# Side-chain choices in a minibinder for a sensor histidine kinase

A phenylalanine sits on a helix of the target, an 11-domain light and oxygen sensing histidine kinase, with a leucine one turn away and arginines nearby. The binder, a helical protein of 85 residues, meets this surface mainly through its third and fourth helices.

Target sequence, possibly only part of the kinase: MTDHSPSDTRADPHAAADRTESPTDGSEIADREPTTVLHVEPNVRSAELLEAFARRHTGRIRVRSVDCAADALDAVDAGVEVDGERVAVDCVVTEQRLPDGTGVELAERLRETDPRLPVVFYTTCPSEEGEAAAFGAGADAYFEKGSDRGRYDAILDRIRALVDERRNREKGAHEGGAEAEVASTTRASGSSEDAVRSEE

Starting binder: SIIRRYIKKVKEEKDAEKLYKILKKLYKYIKKVFKYNINVSMKDLYDLWDTLSEALDEWEDNDEVQDIIFDILFVMQAIMHSRSQ

Backbone model:
Amino acid sequence: MTDHSPSDTRADPHAAADRTESPTDGSEIADREPTTVLHVEPNVRSAELLEAFARRHTGRIRVRSVDCAADALDAVDAGVEVDGERVAVDCVVTEQRLPDGTGVELAERLRETDPRLPVVFYTTCPSEEGEAAAFGAGADAYFEKGSDRGRYDAILDRIRALVDERRNREKGAHEGGAEAEVASTTRASGSSEDAVRSEE
Amino acid sequence: SIIRRYIKKVKEEKDAEKLYKILKKLYKYIKKVFKYNINVSMKDLYDLWDTLSEALDEWEDNDEVQDIIFDILFVMQAIMHSRSQ
């Protein structure tokens, strides 16, 4: 239809999320550091579904799945493999019911080491008690499978917003030059900063 | 069954606009199955899932078909999870 206007219809991302606001990169699609999502999901079909959707509808969110809380903790600590490279987990999306516990227990454990890691619940087992427990454990969002509010694009949008907010806070602290322990002035390397940003 | 009829329609349809229309009706039905807990065969649900997954691959260049199939599958995962306990 309007094949000449496709590039003009990209005004939406330039106005809001901004590929070039705090830019270290120049390319529009490659401007953003990819977002790595750990999907803690015991059901193979559900795990494959979210990964397939993310792959087809955004090139900037990549999903890796584990089926239990223990593996999720390991993945957050060690990172996940993407294209032969081990990368940090930027956001956890978890079911409530897991073979070795609950999403709430997982979130509590994650908060012991990273109070700011985005944690999103995506579950078929909704309840007022479960939702309250999730937020009490430090969850940042709670979505029900099968509702209009649980649509996959809404979840990915929320994930992007949470990860962008965290990265902006980390950037502000890094650019402020207020290194937590000015004991080491070797700020050029930033390796301790990498350890802090990667968080395990 | 109603699900079996949709499986046949989706597998046999080769016109994208007609397929989209079929899928919109299927989506309405699947939402009702979830909302009202309508009794359906789990085997039929799994076979529909496989059919729709194959359709995702077959119709990968059609955004409307992709979007409606994903909508259906996301509701189906909730149905299957809640009934398999």

All structures here are computed, and every effect on binding is an estimate that no experiment has tested. Each variant is made from the incumbent, the best design so far. Residues belong to the binder unless marked as the target's.

## 1. F70H/D71W/L73Y

The F70H/D71W/L73Y variant looks, in prediction, like a much worse binder than the starting design. On helix 4, Phe70 originally lies against target Leu49, Ala52, Phe53, Arg56 and His57, Asp71 pairs with target Arg151, and Leu73 touches target Leu49. The variant has no reliable bound arrangement, so disruption by added polarity and bulk is only an inference. The starting design remains the incumbent.

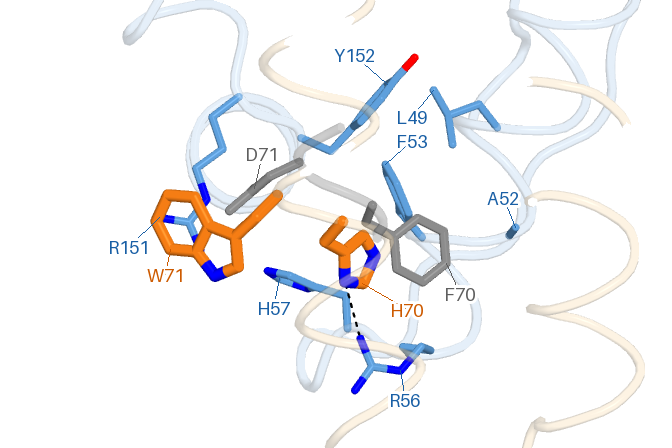
F70H and D71W near target Phe53 and Arg151, with old side chains gray, new ones orange and target residues blue. Throughout, dashed lines are the polar contacts of just the one model drawn; the text counts only contacts that most of the models share.

## 2. F34Y/D57Q/H81K

If F34Y/D57Q/H81K is made, binding is predicted to be much poorer. Tyr34, on helix 2, keeps the contact with target Gly146 and adds a hydrogen bond to target Glu144. Position 57 makes no lasting contact either way. Lys81 rests against target Glu95 and Thr124 but lacks histidine's hydrogen bond to the threonine. These modest changes do not explain so large a loss.

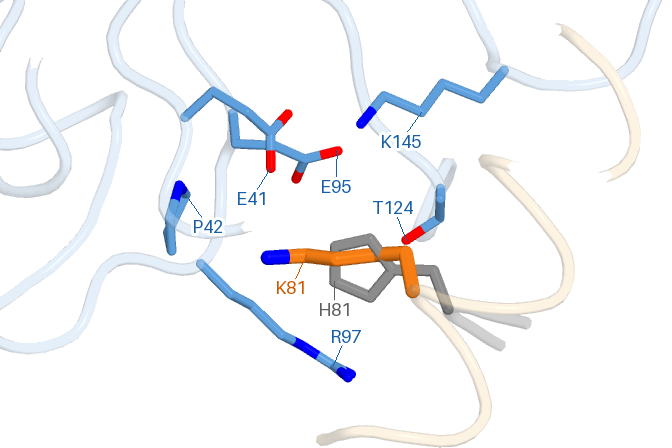
H81K with target Glu95 and Thr124.

## 3. W49L/E60Q/D71Y

It seems from modeling that W49L/E60Q/D71Y binds far less strongly than the incumbent. It removes the helix 3 tryptophan that covers target Arg45 and Leu49, along with Asp71's salt bridge. Loop residue Glu60 only grazes target Arg56, so the other replacements are likelier causes, although the variant cannot be placed with confidence.

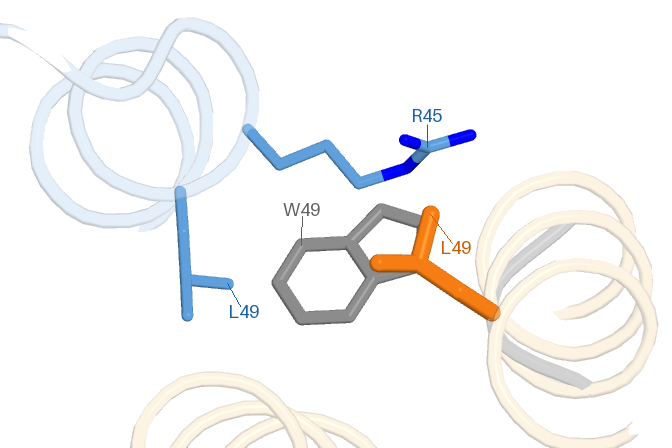
W49L, laid onto the earlier pose, with target Arg45 and Leu49.

## 4. Y46D/L56W/M80Q

The Y46D/L56W/M80Q variant is predicted to be a much worse binder than the incumbent. Asp46 trades ring packing on target Arg45 for a salt bridge, Trp56 newly reaches target Arg56, and position 80 stays peripheral. Meanwhile Phe70 loses target Arg56 and His57, and Asp67 loses its hydrogen bond to that histidine. The tryptophan may compete with existing packing.

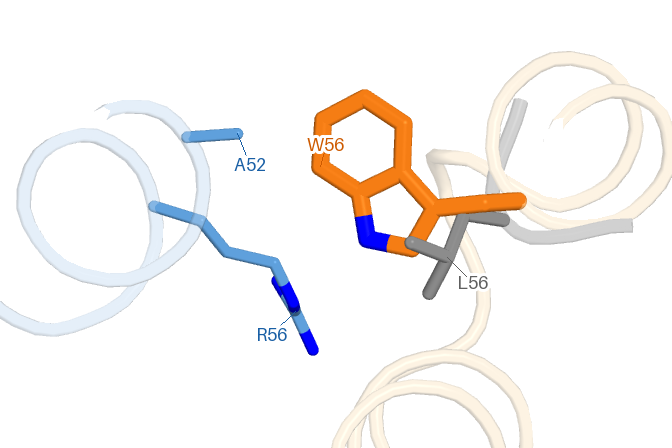
L56W with target Ala52 and Arg56.

## 5. W49F/F70M/L73I

With W49F/F70M/L73I, binding is expected to be much poorer. The original residues all touch target Leu49, and their replacements remain hydrophobic, yet no dependable complex emerges. This suggests that the patch needs particular shapes as well as nonpolar surface.

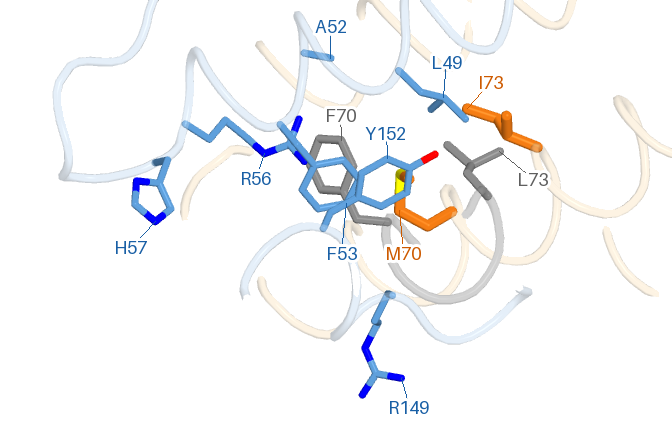
F70M and L73I with target Leu49, Ala52 and Phe53.

## 6. L73Y

It seems that L73Y alone makes computed binding far weaker than the incumbent's. Tyrosine touches target Leu49 as leucine does, but the binder shifts on the target. The longer, rigid, hydroxyl-bearing side chain probably fits this space poorly, which could also contribute to variant 1's result.

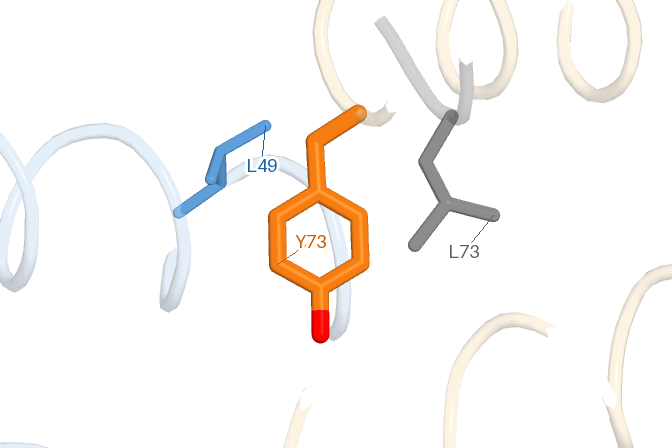
L73Y with target Leu49.

## 7. E60Q/F70Y/F74R

The E60Q/F70Y/F74R variant looks like a worse binder than the incumbent when modeled. Phe74 nestles among target Leu49, Phe53, Tyr122 and Tyr152. Arg74 keeps only the last of these, hydrogen bonds to the backbone of target Lys145 and Ser147, and approaches the positive target Arg151. Tyr70 loses target Ala52, Arg56 and His57 while gaining Tyr152. Gln60 adds a backbone hydrogen bond with target Arg56. Lost packing and charge repulsion plausibly outweigh the new bonds.

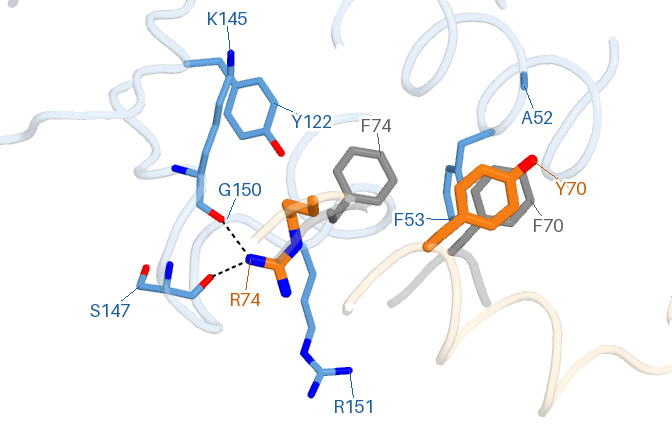
F74R and F70Y with target Phe53, Lys145, Ser147 and Arg151.

## 8. W49D

If W49D is made, predicted binding is poorer. Aspartate forms a salt bridge with target Arg45 but gives up tryptophan's packing there and on target Leu49. The binder moves: Ser53 gains a hydrogen bond to target Arg45, while Tyr46 leaves that residue and Phe70 leaves target Arg56. A charge pair apparently cannot make up for the broad ring.

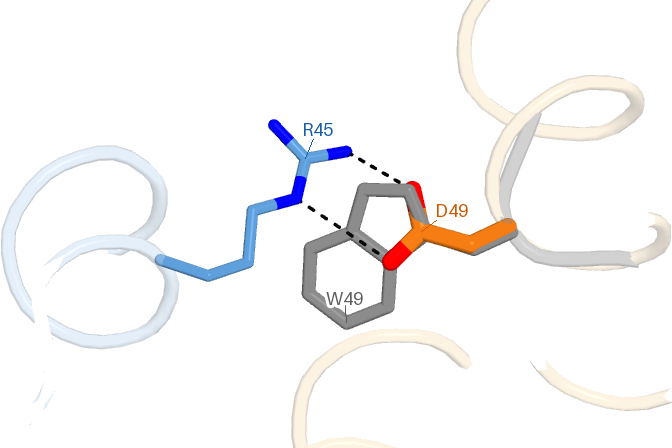
W49D with target Arg45, the old binder laid onto the new pose.

## 9. D71P/L73E/F74N

Modeling suggests that D71P/L73E/F74N binds far less strongly than the incumbent. Proline removes the salt bridge to target Arg151 and may distort helix 4, while Glu73 and Asn74 replace hydrophobic neighbors of target Leu49 with polar groups. The bound geometry is too uncertain to describe new contacts.

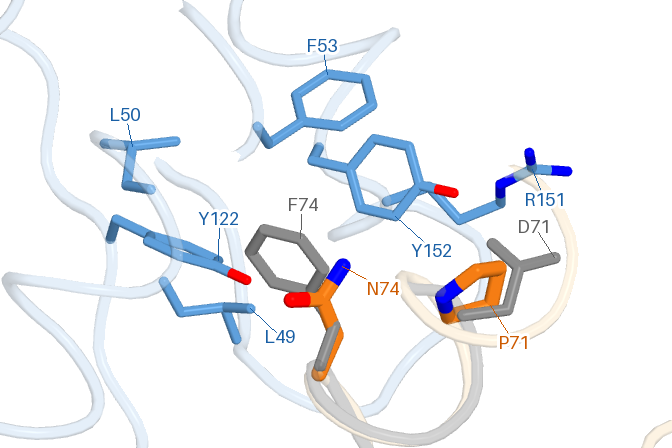
F74N and D71P, laid onto the earlier pose, with target Leu49, Phe53 and Arg151.

## 10. F34Y/D57K/F70V

The F34Y/D57K/F70V variant looks, by computation, like a worse binder than the incumbent. Of Phe70's partners, the smaller valine retains only target Phe53, a plausible cause. Tyr34 leaves target Gly146, and Lys57 finds no stable partner. The binder repositions, gaining an Asp67 salt bridge to target Arg56 but losing hydrogen bonds to target His57 and Thr124.

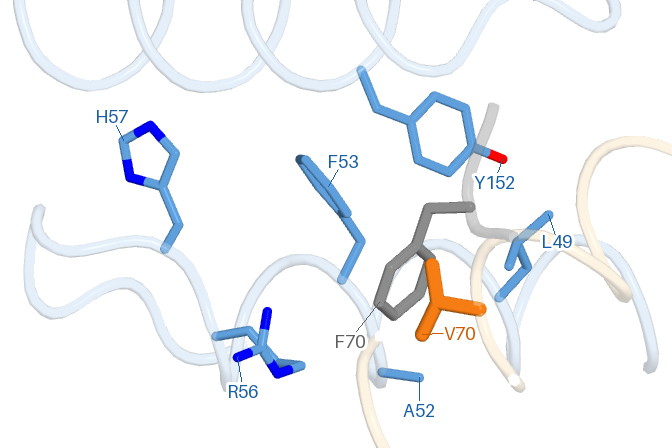
F70V with target Leu49, Phe53 and His57.

## 11. D67A/F70V/Q77D

With D67A/F70V/Q77D, binding is expected to be much poorer. Val70 again reaches only target Phe53, and Ala67 cannot hydrogen bond to target His57. Gln77 bonds to target Ser46 and Tyr122, whereas Asp77 keeps the serine bond and lies against target Leu49 in a shifted complex. Charge beside that leucine may compound the lost packing.

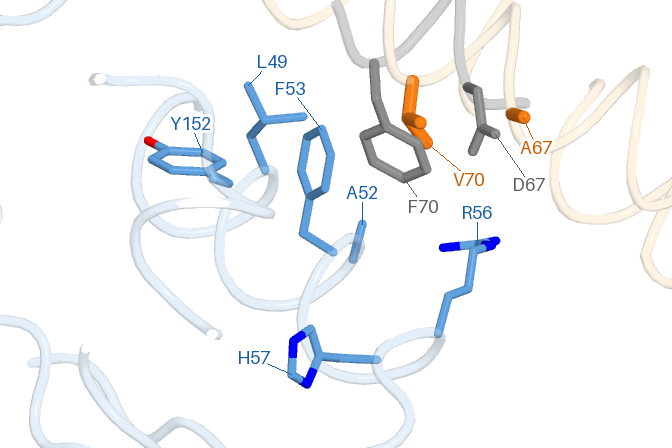
F70V and D67A with target Phe53, Arg56 and His57.

## 12. L56N/F74R/Q77N

It seems that L56N/F74R/Q77N, as modeled, binds less strongly than the incumbent. Arg74 again exchanges aromatic packing for backbone hydrogen bonds near the like-charged target Arg151, probably a poor trade. Asn77 bonds to target Asn43 and Ser46 but no longer to target Tyr122. Position 56 stays out of steady contact.

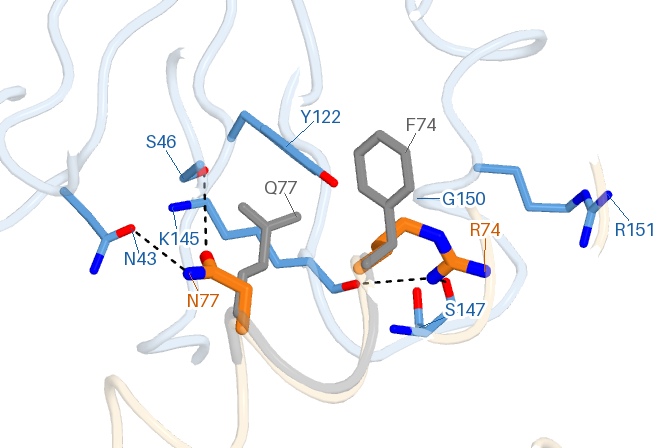
F74R and Q77N with target Asn43, Ser46, Ser147 and Arg151.

## 13. Q77H

The Q77H variant looks like a better binder than the incumbent in prediction. Histidine, on helix 4, gives up glutamine's hydrogen bond to target Tyr122, keeps the one to target Ser46, and lays its ring against target Ser46 and Leu49. A polar ring may suit this boundary between polar and oily surface.

The binder resettles, so that Trp49 hydrogen bonds to target Glu48, Phe74 reaches target Asp148 and Ala78 meets target Ser147, while Asp67 and Phe70 release target His57. Q77H is carried forward in the new incumbent.

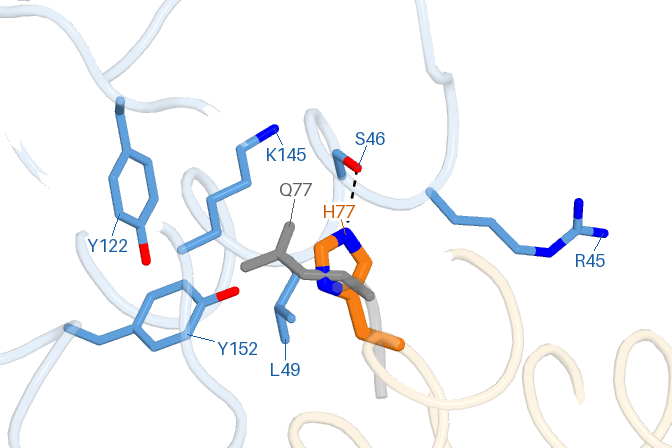
Q77H with target Ser46, Leu49 and Tyr122.

## 14. Y46F/D67Q/A78L

If Y46F/D67Q/A78L is added, binding is predicted to be much poorer. Phe46 preserves the packing on target Arg45, but neutral Gln67 forfeits the salt bridges that Asp67 now makes with target Arg56 and Arg149. Leu78 leaves target Ser147, and the binder shifts, taking Phe74 off target Phe53. The lost charge may matter, though its effect is not isolated.

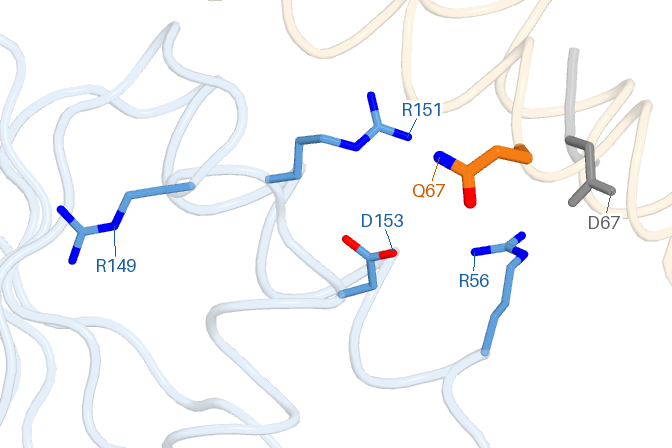
D67Q with target Arg56, Arg149, Arg151 and Asp153.

## 15. F34L/D71L/M80I

Modeling suggests that F34L/D71L/M80I binds far less strongly than the incumbent. Positions 34 and 71 only brush the target before and after, while Ile80 loses most of methionine's contact with target Arg45. Elsewhere Asp50 gains a salt bridge to that arginine, and His77 a hydrogen bond to target Tyr152. The contacts leave the size of the decline unexplained.

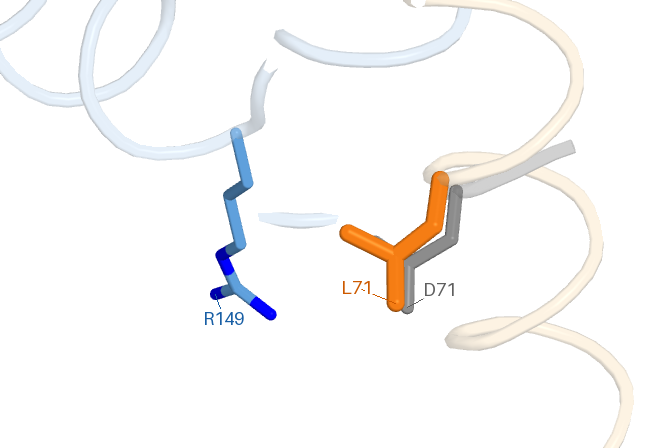
D71L with target Arg149.

## 16. W59F/A78I/H81I

The W59F/A78I/H81I variant is predicted to be a better binder than the incumbent. Ile78 extends alanine's contact with target Ser147 along the loop to target Lys145 and Gly146. Ile81 stays against target Thr124, dropping histidine's contact with target Asn43 and hydrogen bond to target Ser46. Loop position 59 has no persistent contact either way. Fuller packing against the target loop may explain the gain, but no single replacement can be credited. All three are kept.

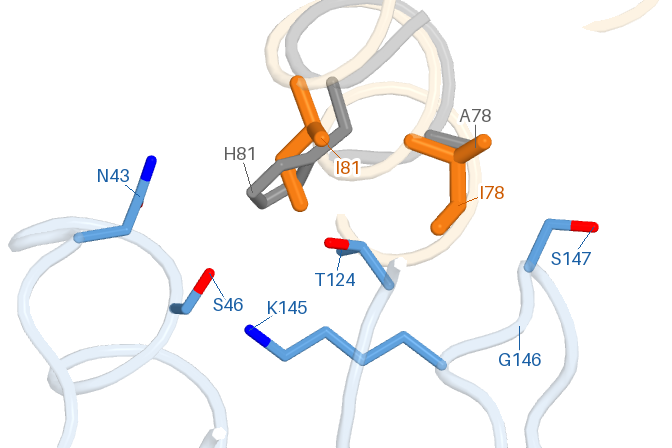
H81I and A78I with target Thr124, Lys145, Gly146 and Ser147.

## What the target wants from a binder

The best design carries W59F/Q77H/A78I/H81I. Its interface is modeled with confidence, and it is predicted to bind far better than the start.

Final binder: SIIRRYIKKVKEEKDAEKLYKILKKLYKYIKKVFKYNINVSMKDLYDLWDTLSEALDEFEDNDEVQDIIFDILFVMHIIMISRSQ

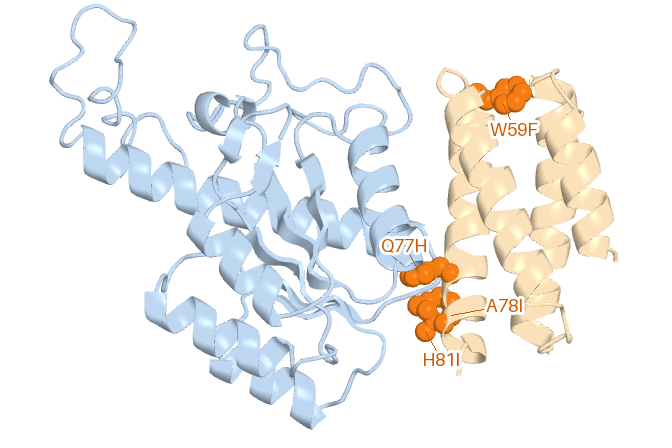
The final complex, with the target pale blue, the binder pale orange and side chains that differ from the start as orange spheres.

The predictions favor a closely fitted hydrophobic center around target Leu49 and Phe53: phenylalanines at binder positions 70 and 74, leucine at 73 and tryptophan at 49. Beside it, they favor histidine at 77, which both packs and hydrogen bonds at target Ser46. Isoleucines at 78 and 81, tested only together with Phe59, cover the neighboring target loops. At the rim, Tyr46 and Met80 lie against target Arg45, Asp63 pairs with target Arg56, and Asp67 and Asp71 pair with target Arg149.

The predictions argue most directly against tyrosine at 73 and aspartate at 49. Combined replacements also caution against shrinking Phe70, placing arginine at 74 and neutralizing Asp67. On this surface, a new salt bridge or hydrogen bond is not expected to repay the loss of central aromatic packing.